Biochemist: The target is a DUF6527 family protein from Acinetobacter: MKVQDFDGWYEHKCPGCNELHFIAVDEPFENGQQWTFNRDVNKPTFSPSINIVGKCHYFIKDGFIQYCSDSKHELAGQTIELPDMG

The starting nanobody, numbered sequentially, is: EVQLQASGGGLVQAGGSLRLSCAASGRKSNIRFIAWFRQAPGKEREFVTAITIKTGSTSYTDSVKGRFTISRDNAKNTVYLEMNSLKPEDTAVYYCATFKRRYGPIGLSDDEMDYWGQGTQVTVSS

Backbone model:
Amino acid sequence: MKVQDFDGWYEHKCPGCNELHFIAVDEPFENGQQWTFNRDVNKPTFSPSINIVGKCHYFIKDGFIQYCSDSKHELAGQTIELPDMG
Amino acid sequence: EVQLQASGGGLVQAGGSLRLSCAASGRKSNIRFIAWFRQAPGKEREFVTAITIKTGSTSYTDSVKGRFTISRDNAKNTVYLEMNSLKPEDTAVYYCATFKRRYGPIGLSDDEMDYWGQGTQVTVSS
């Protein structure tokens, strides 16, 4: 699986940041932000984009992570397959 | 303000086990999770594992999966890290941490944490 439930937030590996990131799905973040999720843990799609300001900005579609060019790492502007959570 | 205290480190032979504790005190309103980080000499501090306080959901970095188990005792405001099958590579100062601000998407990294406990040394000899 490429994403895993973490108490209503879904986590995934981010190859660009070399860390795990959260996306609020079943529980919102403190500011009320929440994402839609297609419920496919093997080919996940979340909407809208995920923006960790000043660090990482991307879309997750069909099991791929599509980095926006304003991401602050070497994979900015690239699209790669999400790694498995292990 | 939240205060975290990590303890339980020590010297152990490779293949051995240790149990670390992270006790939370102070004004603990709505800590969502506690995470463990470790820092080996000359290395960056890295994420190890985390547990949510409310539901007990867990996350692990790949290098410790199957060997480390995080758990919680909410009555004692304490999180435990049981470390089994220890390797020399696990030698590090171990820290527990959390954050108070939960605005927007976040990562499990040391720069996202606001509150840090003092570390506890774990040394694994070959």

Structural biologist: All the structures and binding outcomes here are computed, not measured.

Biochemist: The first step is Tyr103Arg/Ile106Glu, in the binder's CDR3. Tyr103 rests against target Asn31, while Ile106 contacts target Phe22 and pairs with its backbone. What happens?

Structural biologist: The calculation strongly disfavors it and cannot place the binder reliably, so the starting design remains the incumbent, our best so far. A charge beside Phe22 is plausibly costly, but the two mutations can't be separated.

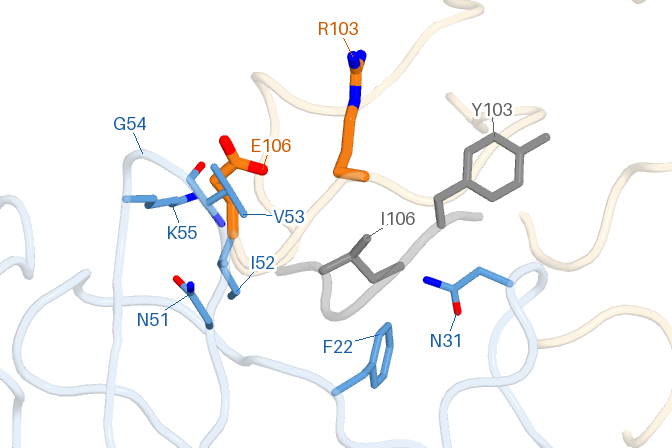
Tyr103Arg/Ile106Glu laid onto the earlier pose near target Phe22 and Asn31, with old side chains gray, new ones orange and target residues blue. Dashes in these pictures mark polar contacts in a single prediction; the description keeps to bonds found in a majority of the models.

Biochemist: What about Asp111Glu? This CDR3 aspartate forms a salt bridge with target Lys55 but sits near the like-charged target Glu19.

Structural biologist: The prediction is about level, and the incumbent stays. Glutamate keeps the salt bridge and avoids the close approach to Glu19. Either acid apparently serves.

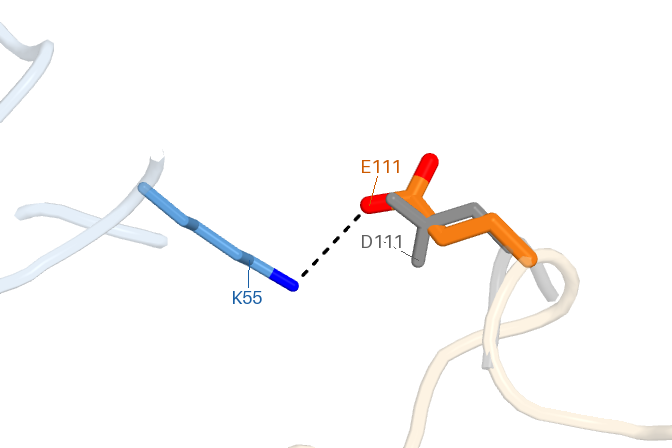
Asp111Glu beside target Lys55.

Biochemist: And Leu108Arg? In CDR3, Leu108 lies against target Leu20 and Phe22, with a backbone hydrogen bond to Leu20.

Structural biologist: It is predicted to be severely damaging, and no dependable binding arrangement emerges. This hydrophobic patch probably cannot compensate for stripping water from a charged group.

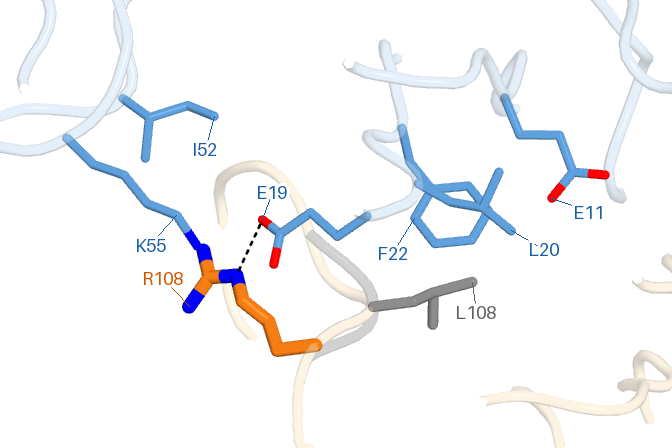
Leu108Arg near target Glu11, Leu20 and Phe22.

Biochemist: How does Leu108Met fare against those same two target residues?

Structural biologist: It comes out ahead in the prediction and becomes the incumbent. Methionine keeps the backbone bond to Leu20 and the contact with Phe22, though it no longer packs against Leu20. The contacts don't explain the gain; perhaps a flexible, unbranched hydrophobe fits more comfortably.

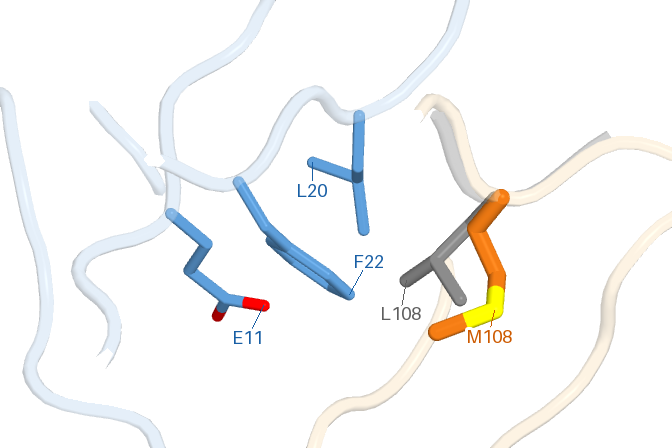
Leu108Met with target Glu11, Leu20 and Phe22.

Biochemist: With Met108 in place, what does Glu112Asp do? This CDR3 glutamate only grazes target Ile52 and Lys55.

Structural biologist: The calculation disfavors it. Aspartate forms a salt bridge with Lys55 but also comes close to target Glu19. Repulsion between the acids may outweigh the new attraction.

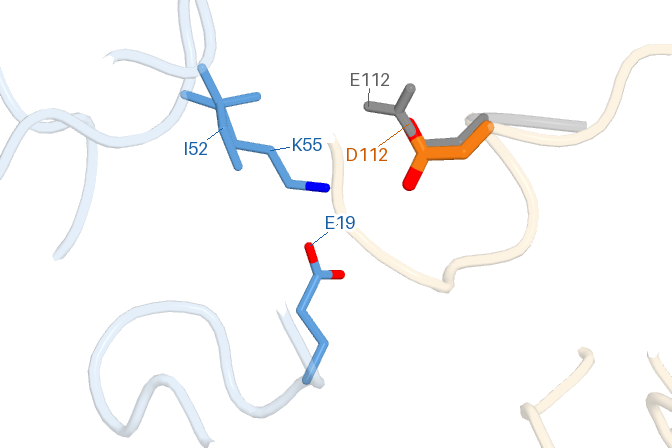
Glu112Asp among target Glu19, Ile52 and Lys55.

Biochemist: Next is Arg102Tyr/Gly104Val, in CDR3. Arg102 lies against target Glu30, forms a salt bridge with it, and bonds to the backbone of Glu30 and Asn31. Gly104 skims target Phe29, Asn31 and Gln33.

Structural biologist: The pair comes out behind in the prediction. Tyrosine reaches target Trp9 but gives up the salt bridge and the Asn31 bond, while valine adds no real contact. Binder Tyr103 and Ile106 also lose packing, suggesting that one or both mutations shift the loop.

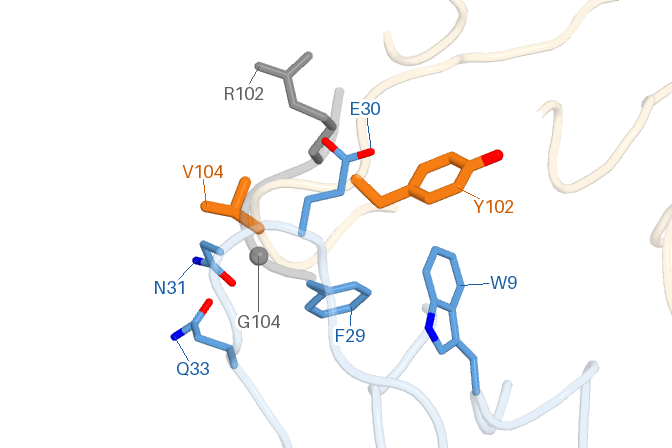
Arg102Tyr/Gly104Val near target Trp9, Phe29, Glu30 and Asn31.

Biochemist: What about Arg32Leu/Gly107Tyr? Arg32, in CDR1, rests on target Trp9 and hydrogen-bonds to the backbone of target Asp7. Gly107, in CDR3, hardly meets target Glu19, Leu20, His21 and Ile52.

Structural biologist: This is predicted to be damaging. Leucine keeps the Trp9 contact but loses the hydrogen bond. Tyrosine lodges against Glu19, His21, Ile52 and Lys55, while binder Phe99 leaves Trp9 and binder Pro105 leaves Phe29. Either the missing bond or the added bulk could be responsible.

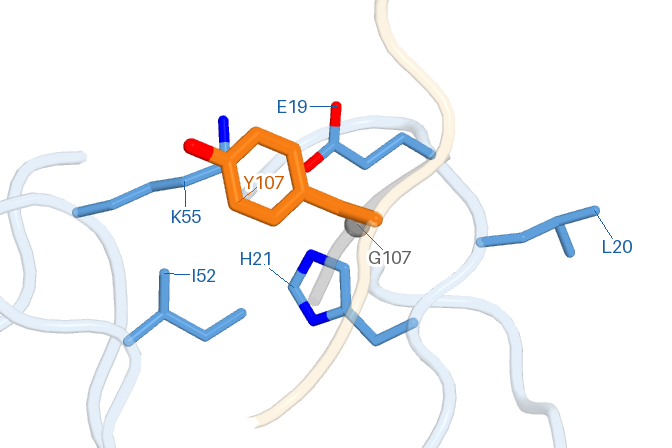
Gly107Tyr among target Glu19, His21, Ile52 and Lys55.

Biochemist: And Gly104Leu alone, where glycine just brushes the target loop around Phe29?

Structural biologist: It is disfavored by the calculation. Leucine finds no substantial contact, and binder Ile106 loses its packing with target Phe22, as it does in the variant containing Val104. These hydrophobes may disturb the loop without offering anything in return.

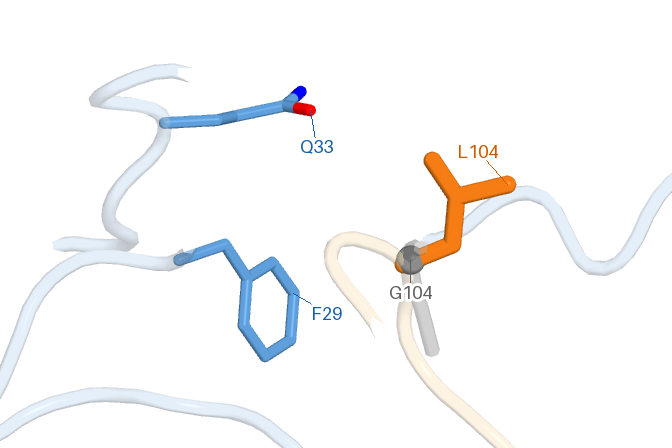
Gly104Leu near target Phe29 and Gln33.

Biochemist: In CDR2, Ser59 touches target Phe6 and hydrogen-bonds to target Glu11. What does Ser59Val do?

Structural biologist: It falls behind in the prediction. Valine contacts Glu11 and target Leu20, but loses both the hydrogen bond and the Phe6 contact. A methyl group is likely a poor replacement for a hydroxyl beside a carboxylate.

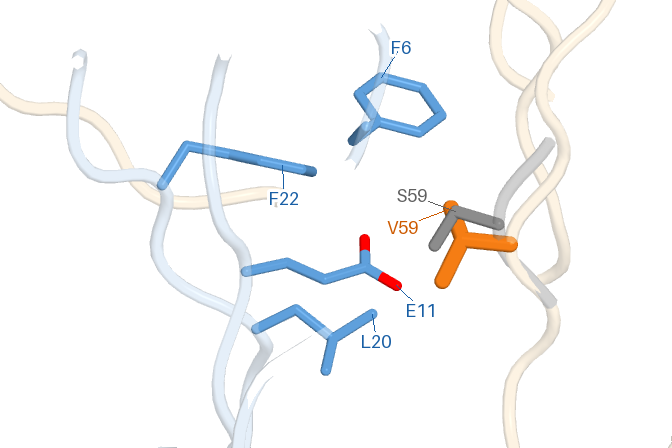
Ser59Val with target Phe6, Glu11 and Leu20.

Biochemist: Then comes Ser57His/Ile106Leu. Ser57, in CDR2, sits against target Phe6 and Asp7 and bonds to the Asp7 backbone. Ile106 has its side-chain and backbone contacts with target Phe22.

Structural biologist: The pair is predicted to be tolerated, with no clear gain, so it isn't kept. Histidine preserves serine's contacts, and leucine adds target Trp9 and Phe29 to Phe22. Both mutations may be neutral, or their effects may cancel.

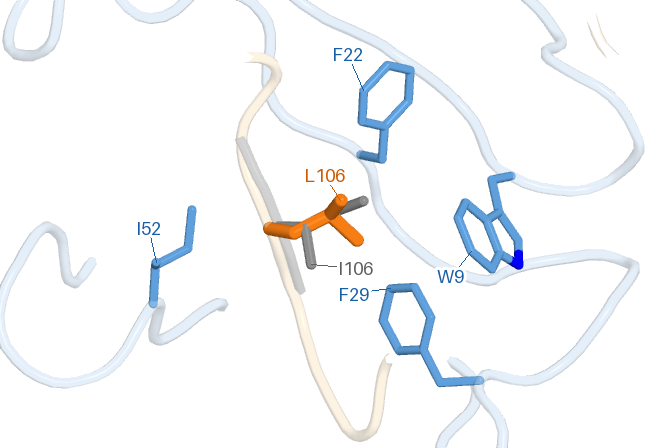
Ile106Leu among target Trp9, Phe22 and Phe29.

Biochemist: What about Thr58Val? In the incumbent, this CDR2 threonine makes only glancing contact with target Gln4 and Phe6.

Structural biologist: The calculation sees essentially no difference, and threonine stays. Valine is just as peripheral, so the hydroxyl seems dispensable.

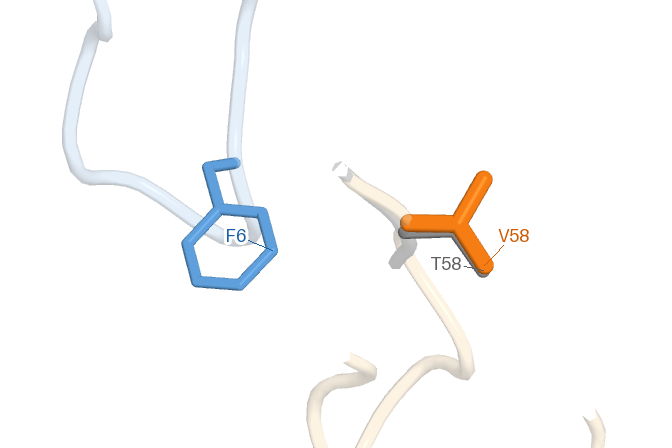
Thr58Val beside target Phe6.

Biochemist: And Ala50Leu? This CDR2 alanine sits at the fringe of target Phe6.

Structural biologist: It comes out far behind in the prediction. Leucine does press against Phe6, but binder Phe33 loses that ring and binder Ser57 loses its packing with target Asp7. The larger side chain probably crowds the space that Phe6 occupies.

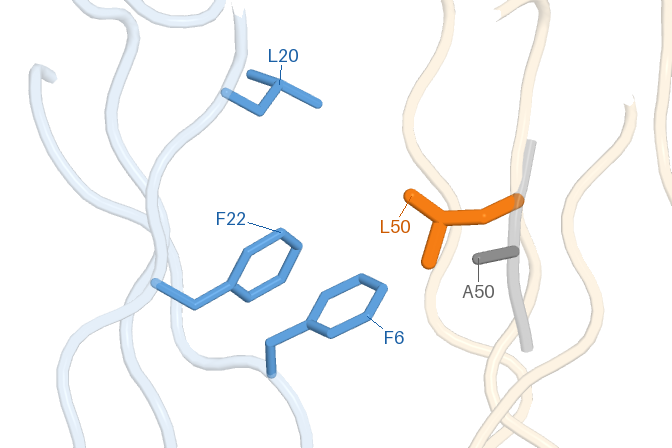
Ala50Leu near target Phe6, Leu20 and Phe22.

Biochemist: What about Ile51Ala/Ser109Lys? Ile51, in CDR2, scarcely reaches target Phe6, and Ser109, in CDR3, hydrogen-bonds to target Lys55.

Structural biologist: The calculation disfavors the combination. Alanine stays marginal, while lysine trades the Lys55 bond for a salt bridge with target Glu19. That trade may be poor, or trimming Ile51 may weaken the nanobody's own core; this step can't distinguish them.

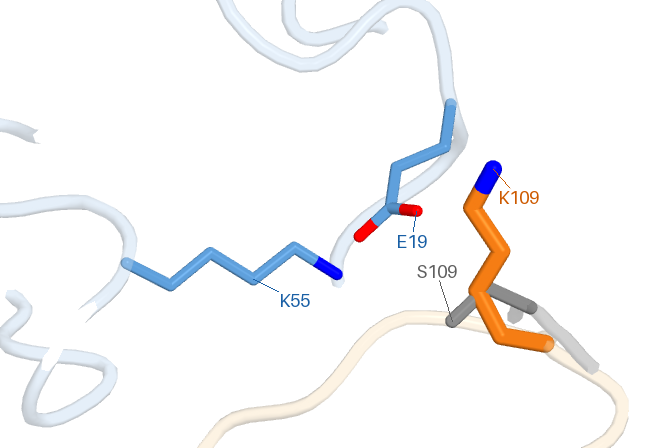
Ser109Lys with target Glu19 and Lys55.

Biochemist: Does Thr58Asp matter, given threonine's faint contact with target Gln4 and Phe6?

Structural biologist: It is predicted to be about neutral and isn't carried forward. The backbone at 58 bonds to Gln4, while binder Ser57 loses its packing with target Asp7. Since valine is also tolerated, this side chain seems to matter little.

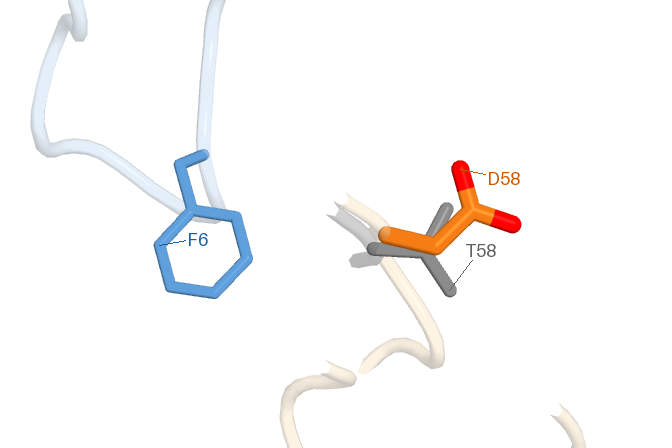
Thr58Asp beside target Phe6.

Biochemist: And Thr52Gln? In CDR2, Thr52 nestles against target Phe6 and Asp7.

Structural biologist: That is predicted to be highly damaging. Glutamine touches the same residues, but binder Thr55 loses its hydrogen bond to Asp7. The longer side chain may disrupt a close fit around that aspartate.

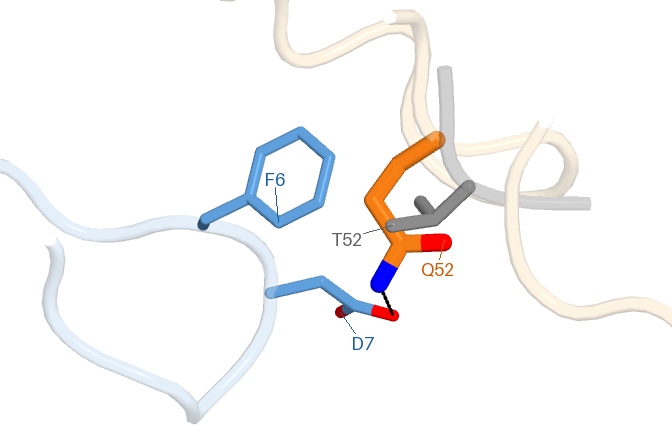
Thr52Gln against target Phe6 and Asp7.

Biochemist: What about Gly104Arg/Gly107Ser? These CDR3 glycines only skim the target, the first near Phe29, Asn31 and Gln33, the second near Glu19, Leu20, His21 and Ile52.

Structural biologist: The pair is favored by the calculation and joins Met108 in the incumbent. Arginine reaches target Val53, serine hydrogen-bonds to Glu19, and binder Arg32 gains contact with target Glu27. Arginine's reach may find a surface that valine and leucine miss, and serine adds a bond with little bulk, but neither can be credited alone.

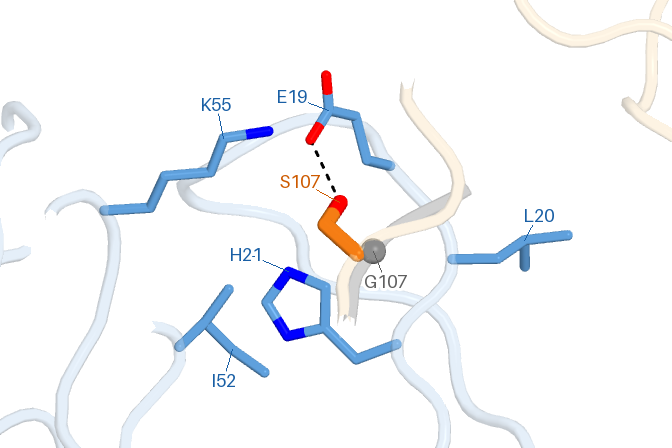
Gly107Ser near target Glu19, Leu20 and His21.

Biochemist: From that design, what does Tyr103Val do? Tyr103 now lies along target Glu30 and Asn31, with a backbone hydrogen bond to Asn31.

Structural biologist: It comes out behind in the prediction. Valine contacts target Glu27 and Phe29 instead, and binder Arg101 and Arg102 lose interactions with Glu30. Tyrosine probably helps keep this stretch aligned with the target loop.

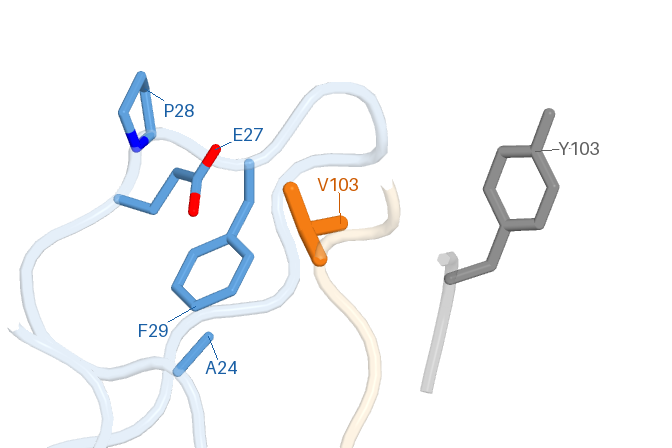
Tyr103Val near target Glu27, Pro28 and Phe29, with the old binder laid onto the new pose.

Biochemist: And Ile106Phe? In the incumbent, Ile106 retains only its backbone bond with target Phe22.

Structural biologist: It is predicted to be highly advantageous and becomes the incumbent. Phenylalanine keeps that bond and settles among target Trp9, Phe22 and Phe29, while binder Ala50 gains contact with target Phe6. Leucine reaches the same three rings with no net gain, though alongside Ser57His and in an earlier design. That suggests the larger, flat ring fills this aromatic pocket better.

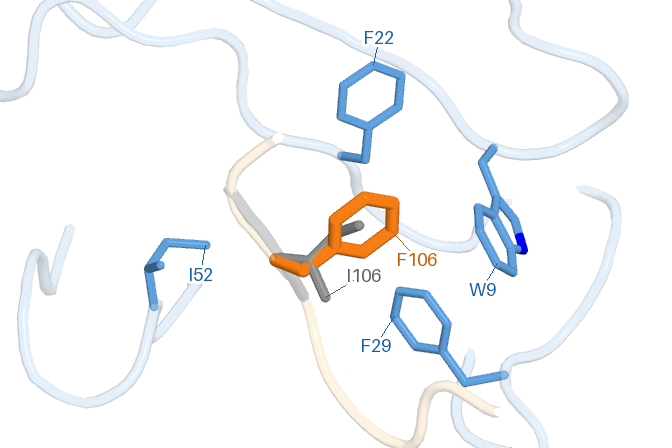
Ile106Phe among target Trp9, Phe22 and Phe29.

Biochemist: Which design is best overall?

Structural biologist: The one carrying Gly104Arg/Ile106Phe/Gly107Ser/Leu108Met, which comes out far ahead of the start, with a confidently predicted interface. Its sequence is: EVQLQASGGGLVQAGGSLRLSCAASGRKSNIRFIAWFRQAPGKEREFVTAITIKTGSTSYTDSVKGRFTISRDNAKNTVYLEMNSLKPEDTAVYYCATFKRRYRPFSMSDDEMDYWGQGTQVTVSS

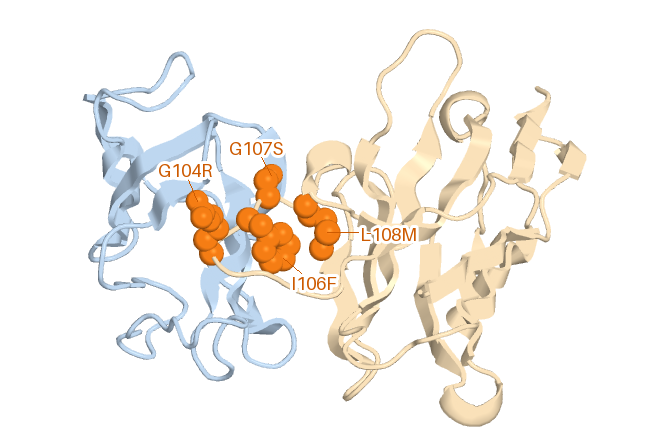
The final complex, with the target pale blue, the binder pale orange and side chains that differ from the start as orange spheres.

Biochemist: So what does this target want from a binder?

Structural biologist: The predictions favor a CDR3 that pairs its backbone with target Leu20 and Phe22, placing an aromatic ring at binder position 106 and a flexible hydrophobe, methionine, at 108. Around that core, they favor Tyr103 along the target's Glu30 loop, and Arg104 together with Ser107. Binder Ser109 and an acid at 111 engage target Lys55, while glutamate is preferred to aspartate at 112.

Around target Phe6, Asp7 and Glu11, the predictions favor small CDR2 side chains: Ala50, Thr52 and the hydrogen-bonding Ser59. Position 58 is permissive. The things to avoid are charge at binder 108 and probably 106, extra bulk at 50 or 52, leucine at 104, and a hydrophobe in place of the hydroxyl at 59.